The target was the DNA repair protein RadC from Aeromonas, possibly a single domain of it.

Target sequence: MSVFSQDELDVIREAHNIIALKFQRGESFNNSQLVSDYLITQLAFEEQEVFRVMLLDIQHRLICDVELARGTINTASVSPRDVAKAALAHNAAAVILAHNHPSGLPIPSATDKQFTAAVVSALQLFEVRTLDHLIVGGTVTYSFADCGDL

Starting minibinder: MSERREYRRQAYEIVEEIKKEIAEIRKSEDSGGSPFDDDREYDRFIARLERLIKEIIEIAKKLR

Structure prediction before any mutation:
Amino acid sequence: MSVFSQDELDVIREAHNIIALKFQRGESFNNSQLVSDYLITQLAFEEQEVFRVMLLDIQHRLICDVELARGTINTASVSPRDVAKAALAHNAAAVILAHNHPSGLPIPSATDKQFTAAVVSALQLFEVRTLDHLIVGGTVTYSFADCGDL
Amino acid sequence: MSERREYRRQAYEIVEEIKKEIAEIRKSEDSGGSPFDDDREYDRFIARLERLIKEIIEIAKKLR
């Protein structure tokens, strides 16, 4: 990001990693505000679209975050297969899908909705629940689950 | 122009505060102690980092 020096970005990245470790210590993602606040800290700085999957255990604790695509996000750059591979590789019981809109407008596109539906269908075959899909636009989020799109 | 310079200065100060918070934890770890024997102290530290990150996000928007 041109606003910050590389040294500044390194500090911010270290802070991101420390925040992520809190949830790997066994904090559960038990409400939508907690998920929103976490994802804002992780994605709001991204100047490209980035698609990530939060892989969760049965208690909704973070196993890890996986970045699956960066840049122009479409069916050529990320697929439901990629999400399923990540979920199975880490033995996830549930996932939360996330990406950002660098524009600051966290409104889902038709493509976002179609992709989310495909992921839900693919993961159901493996008994992996898709709990939500959040879109980060700066400090504002859109939750598919909260808005009835899931 | 002076407004932009002030926002840039605020961004620098917030990054320095993040560095200070991280450095204090690293110093405690280097001494062989645990800086977070109390889960509440750990949660407060994380909450401070989250707040600083959100503040710097808002300033970054103003610098665009």
């Amino acid at each position: 990001m041109s606003v910050f020096s590389q040294d500044e970005l390194d500090v911010i990245r270290e802070a991101h990693n420390i925040i992520a470790l809190k949830f790997q210590r066994g904090e559960s993602f038990n409400n939508s505000q907690l998920v929103s606040d976490y994802l804002i800290t992780q994605l709001a700085f991204e100047e490209q679209e980035v698609f990530r999957v939060m892989l969760l255990d049965i208690q909704h604790r973070l196993i890890c975050d996986v970045e699956l695509a960066r840049g122009t996000i479409n069916t050529a750059s990320v697929s439901p297969r990629d999400v399923a591979k990540a979920a199975l590789a880490h033995n996830a019981a549930a996932v939360i899908l996330a990406h950002n809109h660098p524009s600051g407008l966290p409104i889902p596109s038709a493509t976002d909705k179609q992709f989310t539906a495909a992921v839900v269908s693919a993961l159901q075959l493996f008994e992996v629940r898709t709990l939500d899909h959040l879109i980060v636009g700066g400090t504002v989020t859109y939750s598919f689950a909260d808005c009835g799109d899931l | 122009m002076s407004e932009r310079r002030e926002y840039r200065r605020q961004a620098y100060e917030i990054v320095e505060e993040i560095k200070k918070e991280i450095a204090e934890i690293r110093k405690s770890e280097d001494s062989g102690g645990s800086p977070f024997d109390d889960d509440r102290e750990y949660d407060r530290f994380i909450a401070r980092l989250e707040r600083l990150i959100k503040e710097i996000i808002e300033i970054a928007k103003k610098l665009r």

All structures described here, and every gain, loss or tie in binding, were computed rather than measured.

The first round tried A60->F/L63->D in the binder's second helix, where A60 rested against the target's F4 and L63 against its V3. With these changes, predicted binding weakened. F60 lay against the target's F45, D63 stayed beside V3, and the binder's E58 lost its hydrogen bond to the target's T139. Crowding by the ring or a charge beside a nonpolar residue could have been responsible.

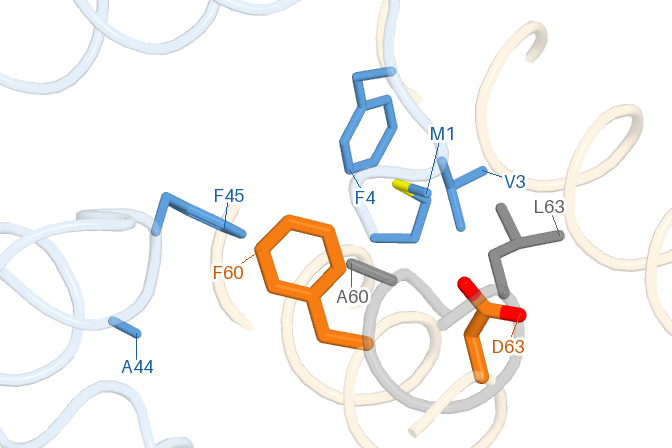
A60->F/L63->D is shown near the target's M1, V3, F4, A44 and F45, with old side chains gray, new ones orange and target residues blue. Each close-up shows one of several predicted models, with close polar atoms joined by dashes; only those that persist from model to model count as bonds in the text.

Next came A11->K in the first helix, where alanine only grazed the target's F4. Relative to the starting design, it did not alter the predicted association. K11 packed against F4, hydrogen-bonded to the backbone of the target's V3 and formed a salt bridge with its E8. However, the binder's R8 lost its own bridge to E8, so the lysine may simply have taken over an existing job.

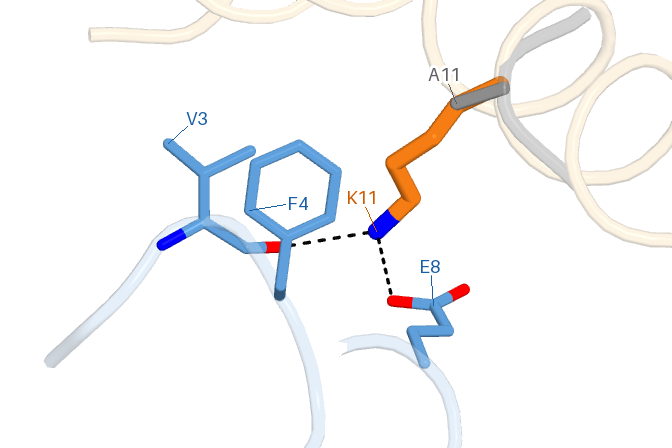
A11->K is shown with the target's V3, F4 and E8.

K19->F replaced a first-helix lysine that lay against the target's V11. The binder ended up binding far worse in the prediction, and it could not be placed reliably on the target. Lysine offers a slim, flexible hydrocarbon stem with a charged tip, and a rigid ring may have been a poor substitute.

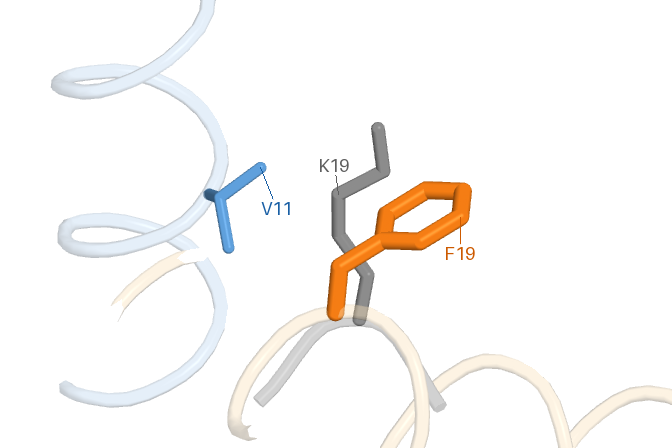
K19->F is shown beside the target's V11.

The binder was then changed by I18->N, at a neighboring residue that also packed against the target's V11. What followed was a large impairment of predicted binding, with no dependable model of the complex. Asparagine's polar amide was probably ill suited to covering a valine.

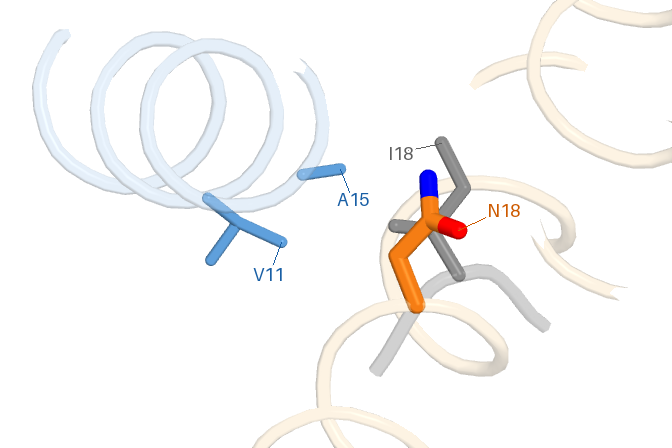
I18->N is shown with the target's V11 and A15.

D39->W/I46->E moved to the second helix. The binder's D39 had no consistent partner, while I46 nestled against the target's I18, I19 and K22. The expected result was a severe loss of binding, and the binder's position became uncertain. A carboxylate against isoleucines would plausibly be costly, although the tryptophan could also have contributed.

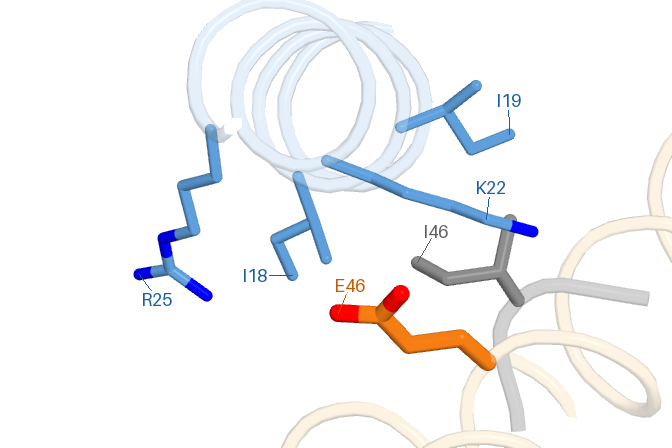
I46->E, one of this round's changes, is shown with the target's I18, I19, K22 and R25.

The binder was next altered by K19->N, again at the lysine lying on the target's V11. Its predicted grip was greatly loosened, and no trustworthy arrangement emerged. Since a large nonpolar residue and a small polar one had both fared badly, the site seemed to need something more particular to lysine, perhaps its reach or its positive charge near an acidic stretch of the target.

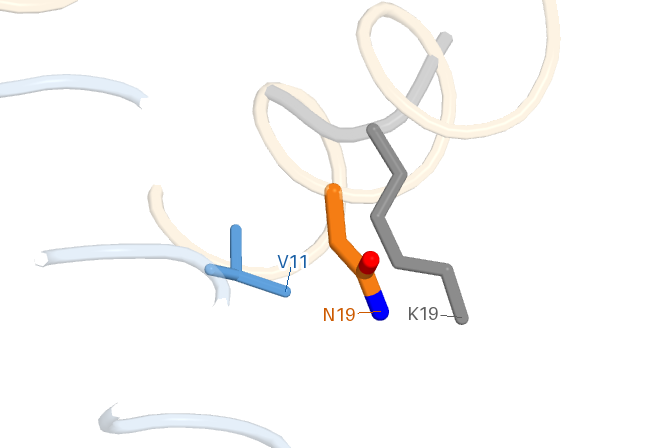
K19->N is shown beside the target's V11.

D43->Y/I46->Q changed an aspartate that sat near the like-charged E27 of the target, along with the isoleucine covering its I18, I19 and K22. With this pair, modelled binding weakened. Y43 found no lasting partner, Q46 kept only K22, and the binder's F45 came away from the target's I18. The loss of nonpolar cover probably outweighed both the relief of charge repulsion and a new salt bridge from the binder's E50 to K22.

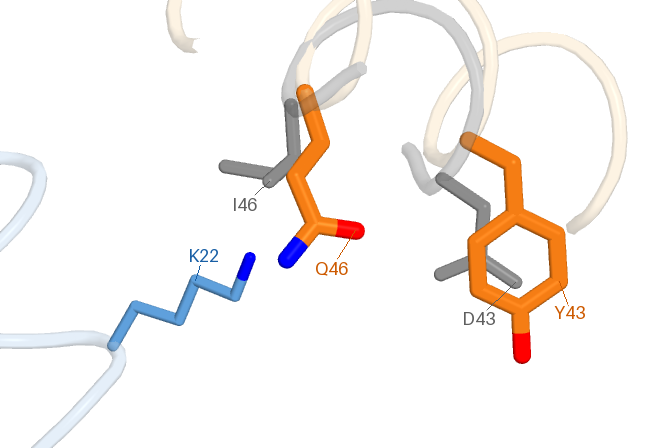
D43->Y/I46->Q is shown with the target's K22, the old binder laid onto the new pose.

V15->R/K19->D replaced two first-helix residues that touched the target's V11, with V15 also meeting its E8. Relative to the starting design, which was still the current lead, the pair sharply weakened the predicted association and left no credible placement. Arginine may have been too bulky, and aspartate reversed the charge at an already sensitive position, but their effects could not be separated.

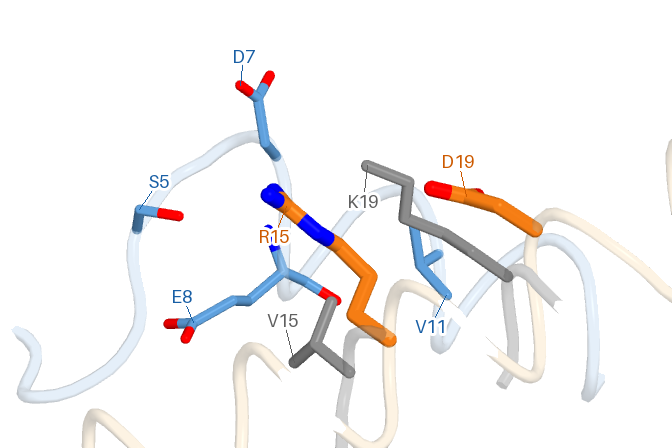
V15->R/K19->D is shown with the target's S5, D7, E8 and V11.

K54->M replaced a second-helix lysine that formed a salt bridge with the target's D37. The binder ended up binding better in the model, and this design became the current lead. M54 packed against the target's I40, and the binder's A11 settled against the target's F4. Exposed salt bridges often contribute little because water competes for both charges, so covering an isoleucine was probably the better use of this position.

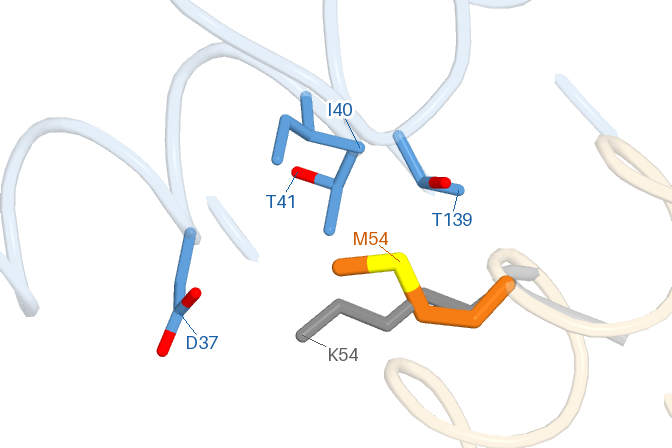
K54->M is shown with the target's D37, I40, T41 and T139.

The current lead was changed by I46->Y, at a residue then touching the target's I18 and K22. No net effect on binding was predicted, and the change was dropped. Y46 kept both partners, while the binder's Y42 lost its packing and backbone hydrogen bond with K22. The ring apparently supplied nonpolar surface that glutamate and glutamine had lacked, though perhaps at its neighbor's expense.

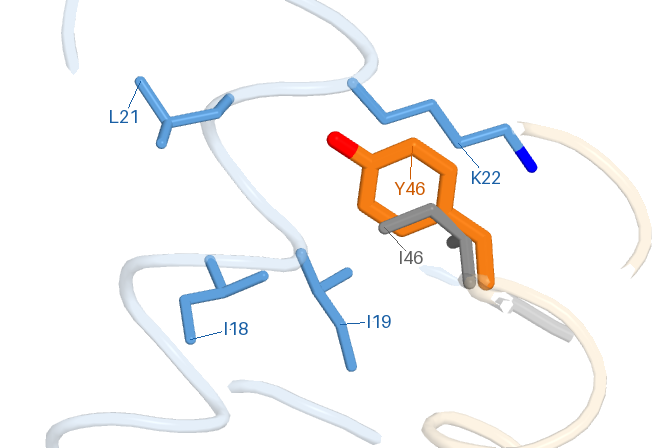
I46->Y is shown with the target's I18, I19, L21 and K22.

I18->A/E50->A shortened a residue in each binder helix, the first packed against the target's V11 and the second against its I19. The computed result was a large loss of binding. Both alanines made only glancing contact, and the binder's Y42 lost its hydrogen bond to the target's K22. New contacts elsewhere, including a salt bridge from the binder's D43 to K22, evidently did not compensate. Thinner packing was the likely cause, though neither change was tested alone.

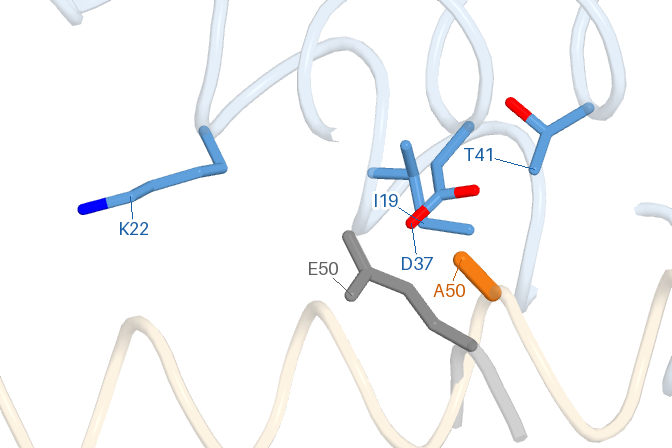
E50->A, one of this round's changes, is shown with the target's I19, K22, D37 and T41.

The binder was then altered by I56->L, at a second-helix residue lying against the target's F4 and F45. Its predicted grip was tightened, and the change joined M54 in the current lead. L56 kept both rings and also reached the target's I12, while the binder's R64 gained a hydrogen bond to the backbone of the target's A44. Leucine branches farther from the backbone than isoleucine, which may have let it sit deeper in this hydrophobic cluster.

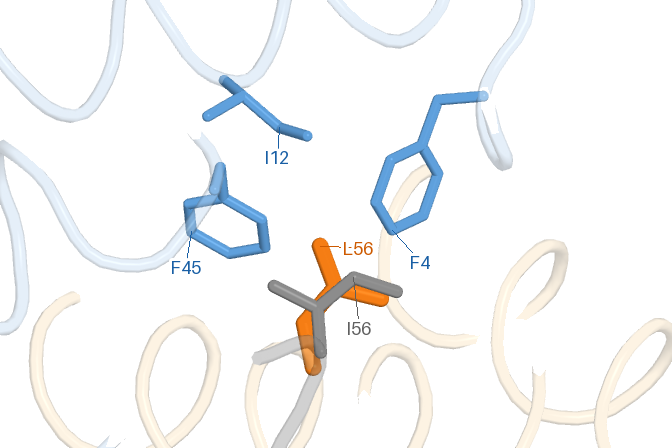
I56->L is shown with the target's F4, I12 and F45.

I53->L/I57->A changed residues one helical turn apart. The binder's I53 touched the target's A15, T41 and F45, and I57 touched its I40, A44, F45 and T139. With these changes, predicted binding improved, and both were carried forward. L53 kept the same partners, while A57 retained only F45, so the contacts alone did not explain the gain. The pair may have eased crowding, and both new residues favor a helix more than isoleucine does.

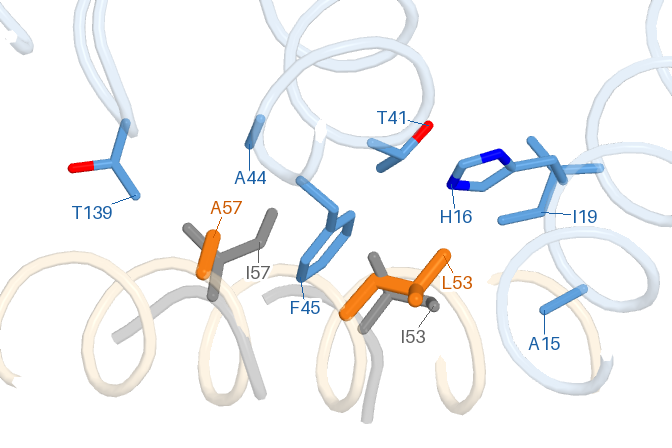
I53->L/I57->A is shown with the target's A15, H16, I19, T41, A44, F45 and T139.

L49->Q replaced a second-helix leucine that rested on the target's I18 and I19. Relative to the current lead, it left the predicted association about the same and was not kept. Q49 still met I19, but both it and the binder's F45 were out of contact with the target's I18. Why this cost so little was unclear.

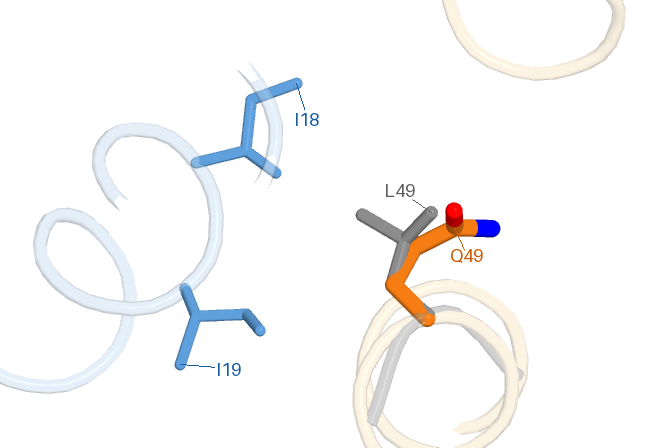
L49->Q is shown with the target's I18 and I19.

L56->I restored the original residue where the binder's leucine touched the target's F4, I12 and F45. The binder ended up binding worse in the model, so leucine stayed. I56 held only F4, and the binder's L53 slipped off the target's F45. Leucine had now been preferred with two different sets of neighbors, suggesting that shape mattered here as well as hydrophobicity.

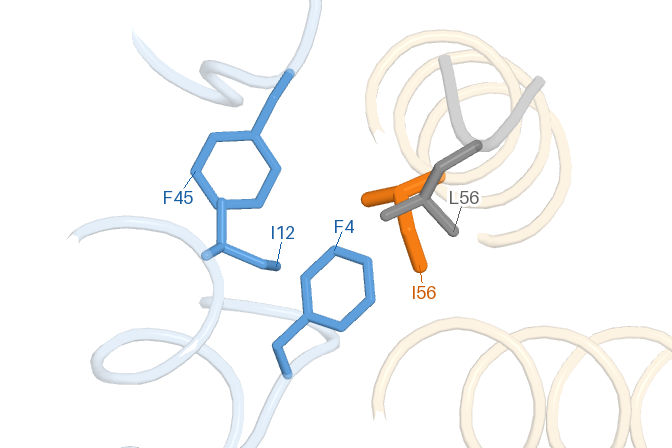
L56->I is shown with the target's F4, I12 and F45.

The binder was changed by I18->L, at the first-helix isoleucine against the target's V11. Predicted binding showed no net change, and the current lead stood. L18 packed on V11 just as isoleucine had. Together with the asparagine and alanine rounds, this suggested a need for nonpolar bulk, with some freedom in its branching.

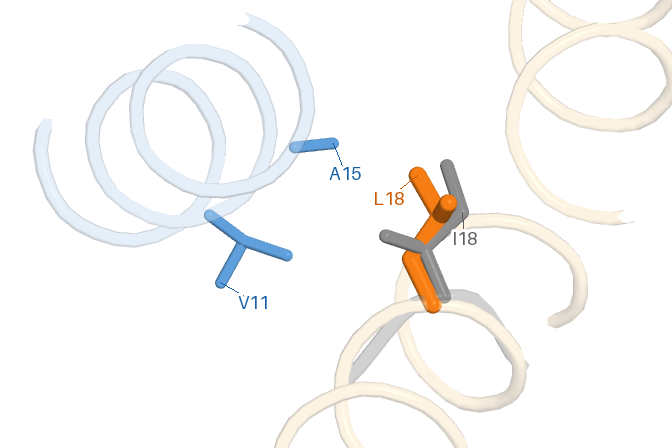
I18->L is shown with the target's V11 and A15.

The best design overall carried I53->L/K54->M/I56->L/I57->A, all in the second helix. It was predicted to bind far better than the starting design, with a confidently modelled interface.

Final sequence: MSERREYRRQAYEIVEEIKKEIAEIRKSEDSGGSPFDDDREYDRFIARLERLLMELAEIAKKLR

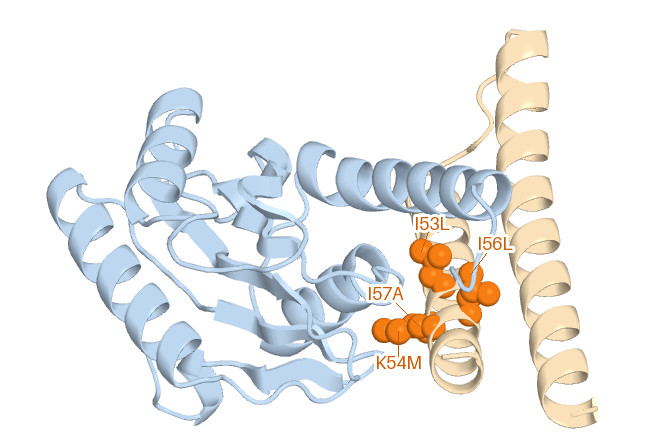
The whole final complex is shown with the target pale blue, the binder pale orange and the side chains that differ from the start as orange spheres.

For this target, the predictions favored well-fitted nonpolar packing from both binder helices. On the second helix, that meant leucine at 56 against the target's F4, I12 and F45, methionine at 54 against its I40, and leucine at 53 paired with alanine at 57 beside its F45. Binder position 46 suited a sizable hydrophobic or aromatic residue over the target's I18 and K22, whereas 49 tolerated glutamine. On the first helix, the predictions favored isoleucine or leucine at 18 and lysine at 19, both against the target's V11, with the neighboring V15 left in place.

They argued against replacing the binder's K19, putting a short polar residue at 18 or returning to isoleucine at 56. On the weaker evidence of paired changes, they also discouraged glutamate or glutamine at 46, alanines at 18 and 50, and phenylalanine at 60 with aspartate at 63. Extra salt bridges and longer lists of contacts did not by themselves bring better predicted binding.